The starting design is a 63-residue minibinder that rests its second and third helices against an archaeal 6-pyruvoyl tetrahydrobiopterin synthase.

Target sequence: MLLSKIIYFDAAHSLINYLGKCKNVHGHTWKVEIRIVMSKFLLNLSDTFNGILLDFTEIAKIKELFDHKCLNDVININPTAENLASIICLMVTNLMWYRFEDIIPDSPCDFYTVSVKLWESKTSLVKINEHDAKSWLGTNDYKTFMTGD

Starting binder: SEEIRRKLEEVRRLARTPKQQRILAMLEDGAREYVEGGGTPAAEAVLLQQLKAALRVIRKDNQ

Backbone model:
Amino acid sequence: MLLSKIIYFDAAHSLINYLGKCKNVHGHTWKVEIRIVMSKFLLNLSDTFNGILLDFTEIAKIKELFDHKCLNDVININPTAENLASIICLMVTNLMWYRFEDIIPDSPCDFYTVSVKLWESKTSLVKINEHDAKSWLGTNDYKTFMTGD
Amino acid sequence: SEEIRRKLEEVRRLARTPKQQRILAMLEDGAREYVEGGGTPAAEAVLLQQLKAALRVIRKDNQ
Repeated sequence: MLLSKIIYFDAAHSLINYLGKCKNVHGHTWKVEIRIVMSKFLLNLSDTFNGILLDFTEIAKIKELFDHKCLNDVININPTAENLASIICLMVTNLMWYRFEDIIPDSPCDFYTVSVKLWESKTSLVKINEHDAKSWLGTNDYKTFMTGD
Repeated sequence: SEEIRRKLEEVRRLARTPKQQRILAMLEDGAREYVEGGGTPAAEAVLLQQLKAALRVIRKDNQ
């Protein structure tokens, strides 16, 4: 089964070049498609409550972290489309881990996969999955990239 | 493999509800495909994860 949720948020960012200098701040309407593929075996293992398998309220809360924000104040790394997509992918992966931690022993990839498509503009797409997001950021702990005040 | 057989026997012993019987049927099919496919390490790992997950769910449901 494929579950897909699209969220939108309006956020500004300023990109830091390789010399450590900030470029001009500019805003985008960001579109994010969160895709979760679940195996038939996981679907049969999982109890649905009135047909509800996943709580999309928790996924929708990701929007609130970024909406009407400057991304440079929300994440502590250069707010590129690649970095933002990777962080969001790991946030969703963490939500999936908490949802199924009492069922899945130690290999979630045999039961579900998470991927993210992020549009910075109508023509600029970043697509990333959990494995590639972890490789890109060097960890699966997305919280290390959040400004934690 | 021996571990697969032991865990599958345990699922057979514990499965009660129609949902649990569907899970058992899927595991029986998976075990058959594993044997017919030559018992590769990758297939064994997947089946063991499924068996472990099924036992967690069934034991919790039966308590």

On the binder's helix 2, I23, M26 and L27 cover a helical patch of the target formed by K40, F41, N44 and L45. Helix 3 shares that patch and runs along the target's stretch from D102 to F111, which includes a loop and mixes hydrophobic side chains with acidic ones.

All structures and outcomes here are computed, and none has been confirmed by experiment. Each variant is built on the baseline, meaning the best design so far, and compared with it.

The first variant combines Q50H, A54Q and V57T on helix 3. Q50 lies against the target's F41 and F111, A54 grazes F41 and L45, and V57 rests on L45 and I103. Predicted affinity is far lower than the baseline's, so the starting design stays. No reliable bound arrangement emerges, perhaps because the changes put polar groups against a hydrophobic surface.

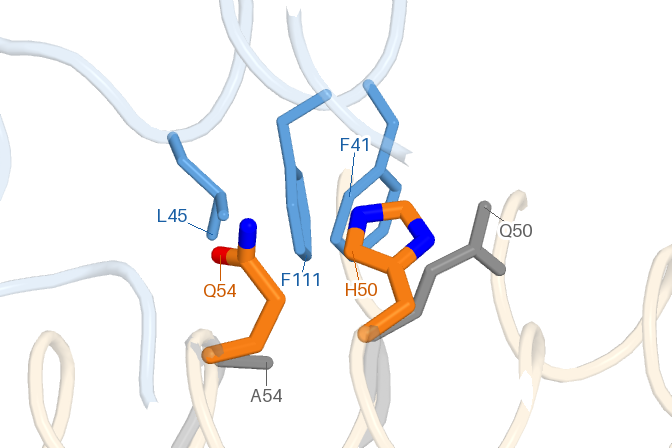
Q50H and A54Q overlaid on the baseline pose, with old side chains in gray, new ones in orange and the target's F41, L45 and F111 in blue. These views use one predicted model apiece and draw its polar contacts as dashes; a bond that most other predictions lack is treated as absent in the text.

Next come V46R and Q50M. V46 only brushes the target's D110, while Q50 sits on the rings of F41 and F111. With both changes in place, binding is predicted to be stronger, and this becomes the baseline. R46 now lies against D110, M50 rests on F41, and the binder's Q49 gains a hydrogen bond to the backbone of target S107. A positive side chain plausibly suits the aspartate, as methionine suits an aromatic ring, but their contributions can't be separated.

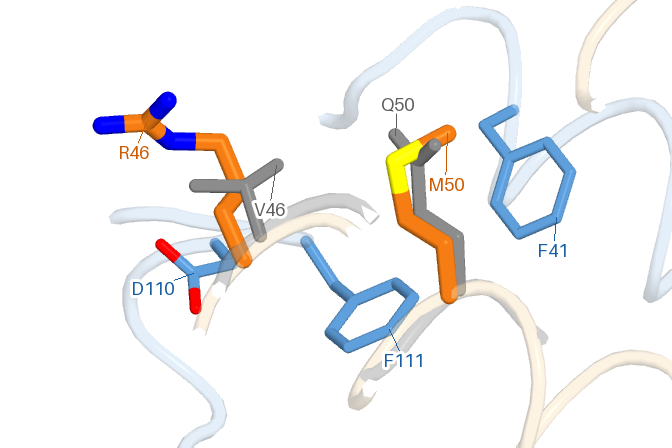
Q50M and V46R beside the target's F41, D110 and F111.

M26D replaces a methionine touching the target's K40, F41 and N44, and K60R replaces a lysine salt-bridged to its D102. The pair is expected to make the binder less potent and is set aside. D26 forms a salt bridge with K40 and a hydrogen bond with N44, while R60 switches to target D47. Meanwhile, the binder's I23 loses F41 and its Q49 loses its hydrogen bonds to target D106. The new polar contacts may not repay those losses.

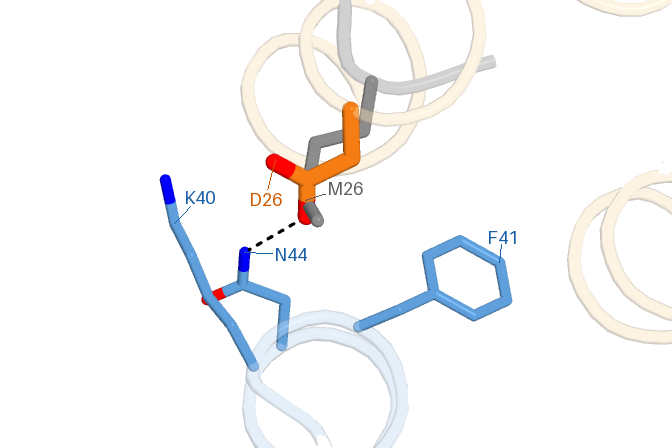
M26D with the target's K40, F41 and N44.

R46N and R56T exchange two arginines for shorter residues. R46 touches the target's D110, and R56 lies across its I103 and P105 while hydrogen bonding to the I104 backbone. The modelled interaction loses strength against the baseline. Both replacements scarcely reach the target, and the binder's Q49 loses its backbone hydrogen bonds and its contact with target F111. Lost reach is a likely cause.

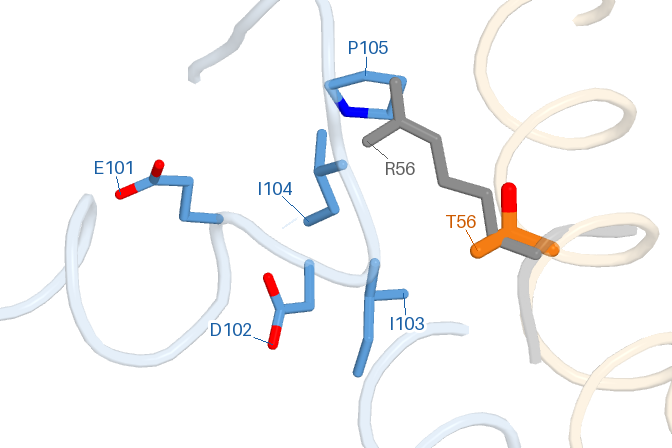
R56T alongside target residues E101 to P105.

Another variant pairs I23L with K52F. I23 nestles among the target's F41, N44 and L45, while K52 touches P105 and, in this baseline, forms a salt bridge with D106. Computed affinity is much lower. L23 keeps the same partners and F52 lies on target I103 and P105, but the salt bridge is gone. The binder's Q49 also loses its bond to the D106 side chain, and its R56 shifts from the backbone of target I104 to that of D102. A disturbed hold on the loop may be responsible, though leucine's shape could matter too.

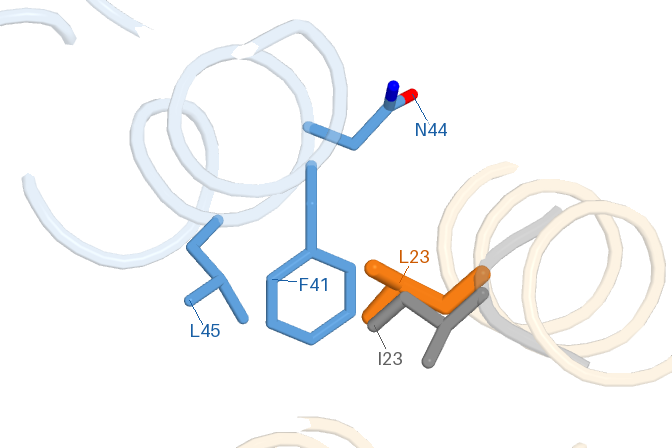
I23L among the target's F41, N44 and L45.

K19Y, I23F and R46N span both helices. K19 hydrogen bonds to the backbone of target L45, I23 sits on the helical patch, and R46 meets target D110. With these in place, predicted binding is far weaker than for the baseline. The binder finds no dependable placement, so crowding by the new rings is only a guess.

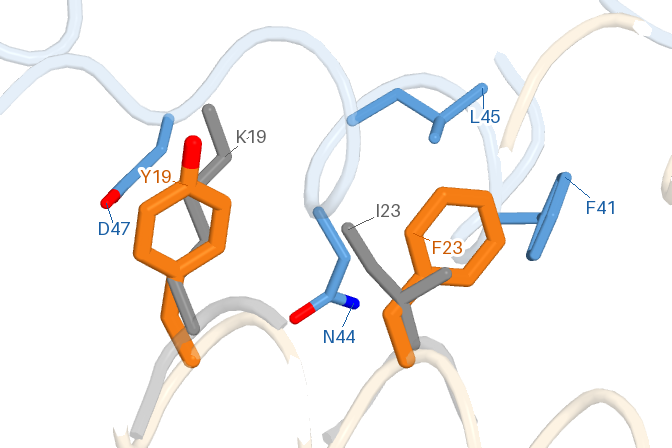
K19Y and I23F overlaid on the baseline pose, near the target's F41, N44, L45 and D47.

R22Y and M26Y put two tyrosines on helix 2. In the baseline, R22 hydrogen bonds to the target's N44 and pairs with its D47, while M26 covers K40, F41 and N44. The changes are predicted to leave the binder much less potent. Its position becomes uncertain, which could reflect the loss of arginine's polar contacts, the bulk of the rings, or both.

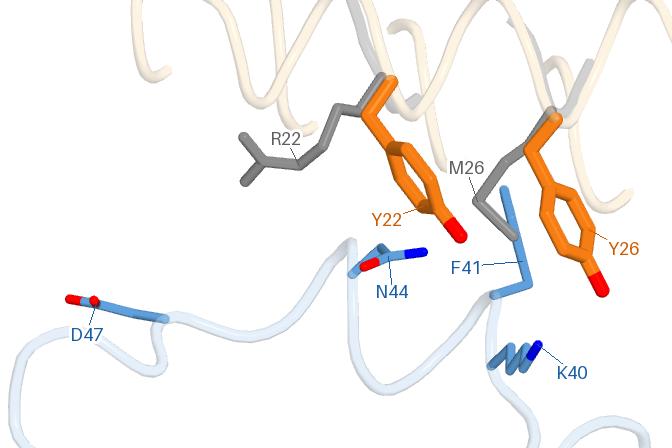
M26Y and R22Y with the target's K40, F41, N44 and D47.

On helix 3, R46Q, K52Y and V57I come together. R46 contacts the target's D110, K52 its P105 and D106, and V57 its L45 and I103. The computed interaction loses a great deal of strength, and there is no trustworthy complex to inspect. Removing positive charges opposite an acidic stretch is one plausible cause.

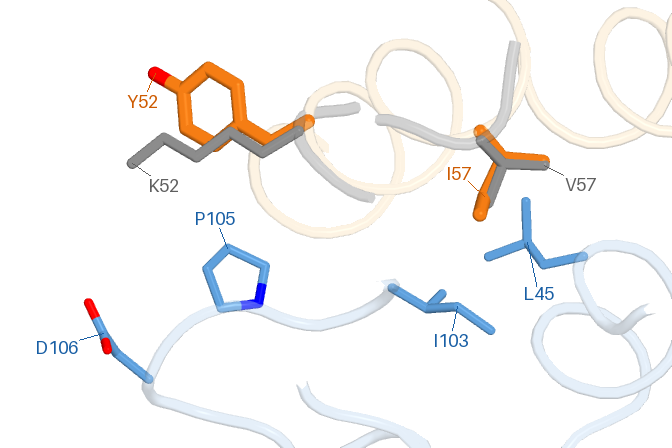
V57I and K52Y near the target's L45, I103, P105 and D106.

The next variant carries K19H, Q49R and A54G. K19 bonds to the backbone of target L45, and A54 sits just off the helical patch. Q49 hydrogen bonds to the target's D106 and S107 and touches F111. Predicted affinity is far below the baseline's. H19 moves to the backbone of target N44, and R49 trades the loop hydrogen bonds for a salt bridge with target D110. That may be a poor exchange, and glycine may also loosen the helix.

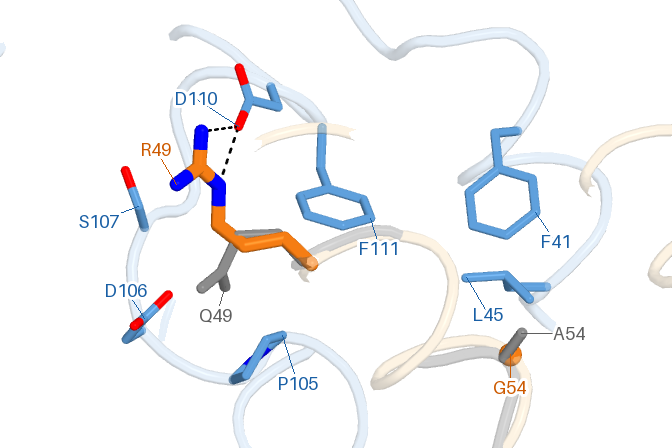
Q49R and A54G with target residues including F41, D106, S107 and D110.

Q49R appears again, now with M50A and R56E. Q49 and R56 both bond to the backbone of the target's loop, and M50 rests on its F41. With this trio in place, modelled binding is much weaker. No clear binding mode remains, possibly because alanine covers less of the ring and glutamate brings negative charge toward an acidic region.

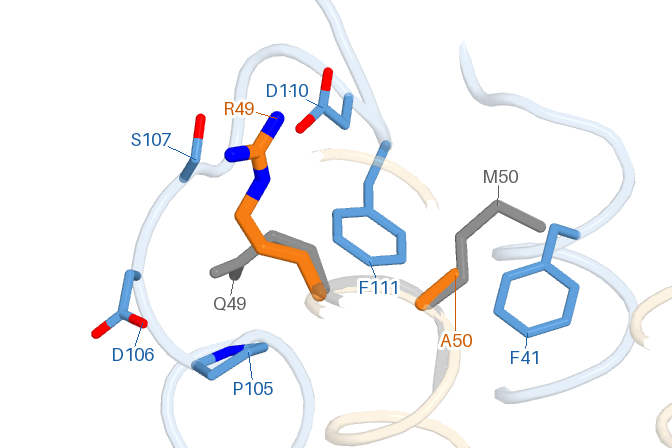
Q49R and M50A overlaid on the baseline pose, by the target's F41, D106, D110 and F111.

M26L, R46K and Q49N each swap a residue for a close relative. M26 touches the target's K40, F41 and N44, R46 its D110, and Q49 its D106, S107 and F111. Together they are expected to make the binder more potent, and all three join the baseline. L26 and K46 keep their predecessors' partners. N49 retains the bonds to the D106 and S107 backbone, and bonds to the side chain of D110 instead of D106. The shorter amide may fit the loop better, though any of the three could contribute.

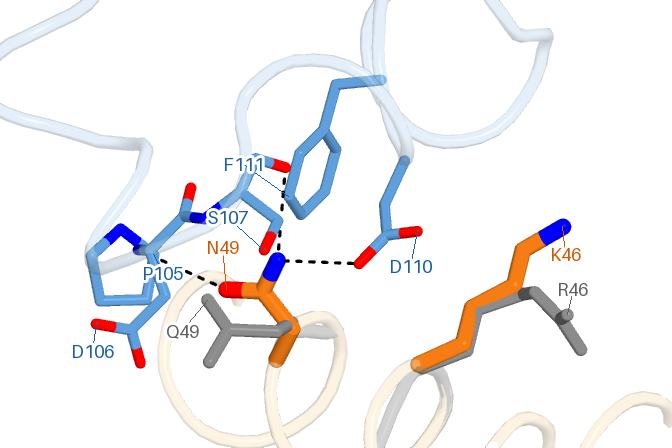
Q49N and R46K facing the target's P105, D106, S107, D110 and F111.

From this baseline, K46V and N49R change the lysine beside the target's D110 and the asparagine bonded to its loop. The predicted interaction loses much of its strength. V46 still touches D110 and R49 forms a salt bridge with it, but the backbone hydrogen bonds disappear. As with Q49R, this suggests that a charge pair cannot stand in for them.

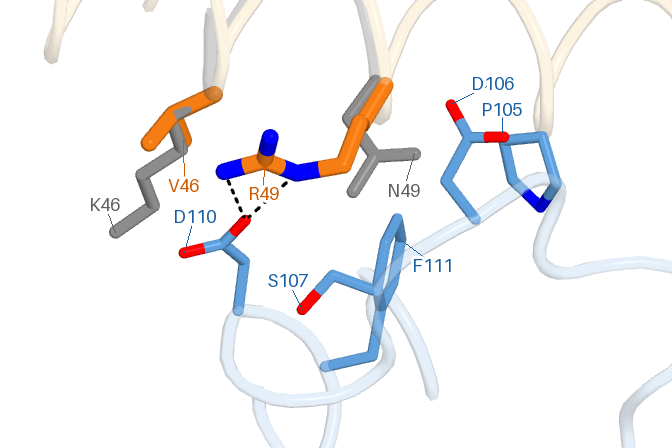
N49R and K46V facing the target's P105, D106, S107, D110 and F111.

K19R and A54L follow. K19 now forms a salt bridge with the target's D47, and A54 makes only glancing contact with its F41 and L45. Modelled affinity is far lower than the baseline's. Yet R19 keeps the salt bridge and adds hydrogen bonds to the backbone of target N44 and L45, while L54 settles against L45. These contacts don't explain the drop.

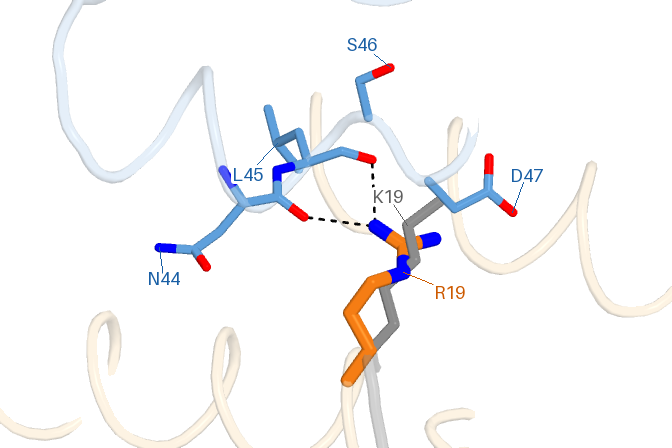
K19R near the target's N44, L45, S46 and D47.

I23V, N49E and V57Y are spread across the interface. I23 sits on the helical patch, N49 bonds to the target's loop and D110, and V57 touches its L45 and I103. With all three in place, binding is computed to be far weaker. The complex has no reliable geometry, though repulsion between the new glutamate and the target's D106 and D110 is a reasonable suspect.

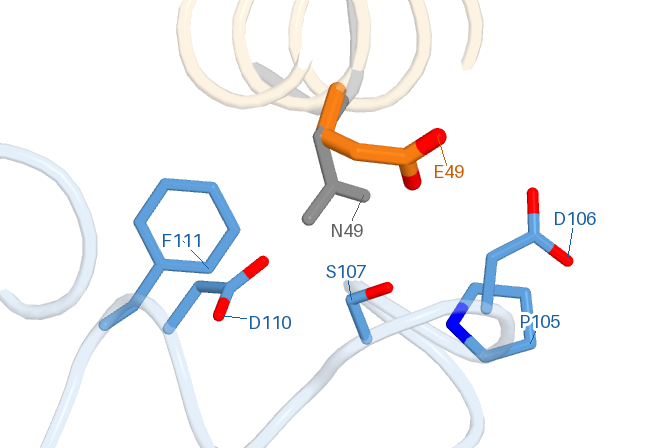
N49E with the target's P105, D106, S107, D110 and F111.

Next, M50R is paired with K52Y. M50 lies on the target's F41 and F111 in this baseline, and K52 touches its P105 and pairs with D106. The changes are predicted to render the binder far less potent. R50 still touches both rings and bonds to the backbone of target D110, while Y52 keeps P105 without the salt bridge. The cost may come from losing that bridge or from placing a charge in a hydrophobic spot.

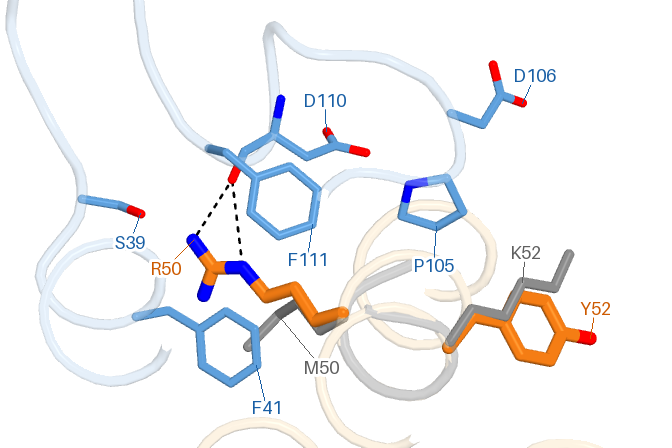
M50R and K52Y with target residues including F41, P105, D106 and F111.

K46N and M50I alter the lysine on the target's D110 and the methionine on its F41 and F111. The modelled interaction weakens sharply against the baseline. N46 hydrogen bonds to D110 and I50 touches both rings, but the binder's R22, I23 and N49 lose contacts with target N44, F41 and F111, respectively. Isoleucine branches close to the backbone and may shift how the helices sit, although the lost charge could also count.

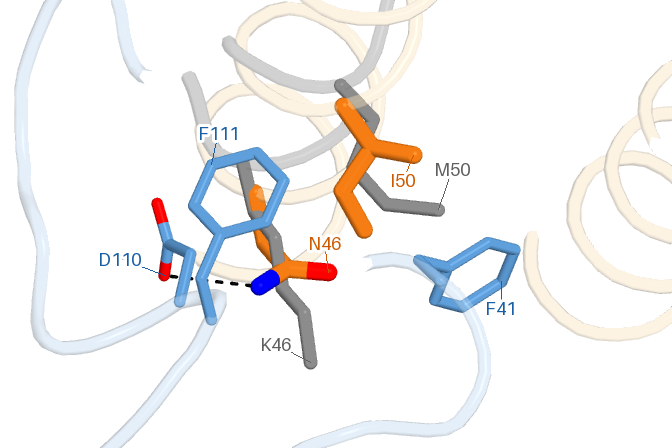
M50I and K46N beside the target's F41, D110 and F111.

R22Q replaces an arginine bonded to the target's N44, and V57F replaces the valine on its L45 and I103. Predicted affinity is much lower. Q22 touches N44 without the hydrogen bond, F57 keeps only L45, and the binder's R56 lets go of target I103 and I104. The ring may be too large for this space, displacing its neighbor.

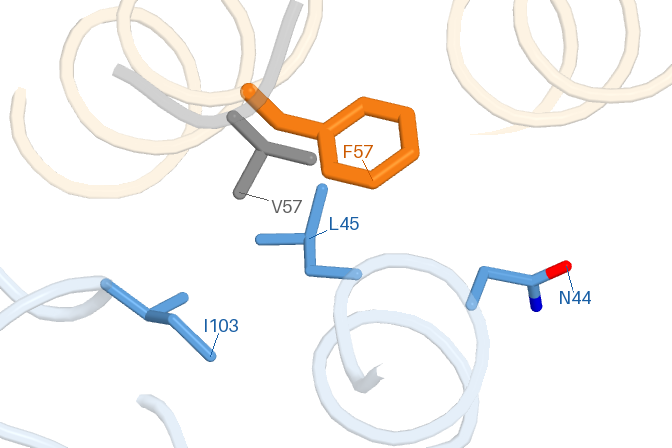
V57F with the target's N44, L45 and I103.

L26I, L27K and K46R make up another variant. L26 contacts the target's K40, F41 and N44, L27 its F41, and K46 its D110. With these in place, binding is expected to be far weaker than for the baseline, and no convincing complex forms. Since R46 was tolerated earlier, suspicion falls on the charge at 27 or the branching at 26.

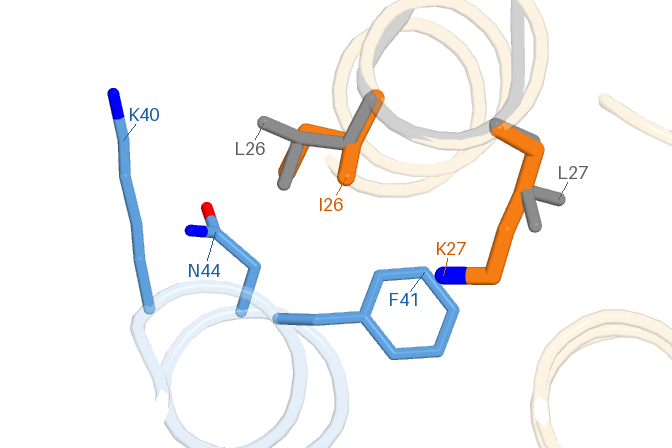
L26I and L27K overlaid on the baseline pose, by the target's K40, F41 and N44.

The best design overall carries M26L, V46K, Q49N and Q50M relative to the start, and is predicted to bind far more strongly, with a confidently modelled interface.

Final binder: SEEIRRKLEEVRRLARTPKQQRILALLEDGAREYVEGGGTPAAEAKLLNMLKAALRVIRKDNQ

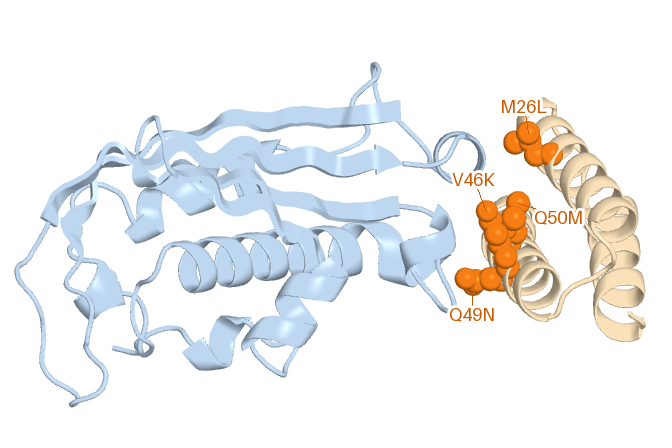
The whole final complex, with the target in pale blue, the binder in pale orange and side chains that differ from the start as orange spheres.

For this target, the predictions favor a hydrophobic center of modestly sized side chains. The binder's I23, L26, L27 and M50 surround target F41, while its A53 and V57 extend the cover over target F111, I103 and L45. Flexible methionine appears to suit position 50, and leucine or methionine position 26.

Along the target's loop, the predictions favor hydrogen bonds to the backbone, made by a neutral amide at binder position 49 (asparagine in the best design) and a long arginine at 56. Positive side chains line the edges, with the binder's K19, K46 and K52 facing target D47, D110 and D106, and its R22 bonding to target N44.

Because changes always came in groups, the things to avoid are patterns and not verdicts on single residues. Predicted binding falls in variants with charges at binder positions 26, 27 or 50, arginine or glutamate at 49, aromatic rings at 19, 22, 23, 26, 52 or 57, or a replacement for the small A54. Added salt bridges and hydrogen bonds often accompany weaker predicted binding, so judge a new contact by whether the hydrophobic center and the bonds to the loop backbone survive it.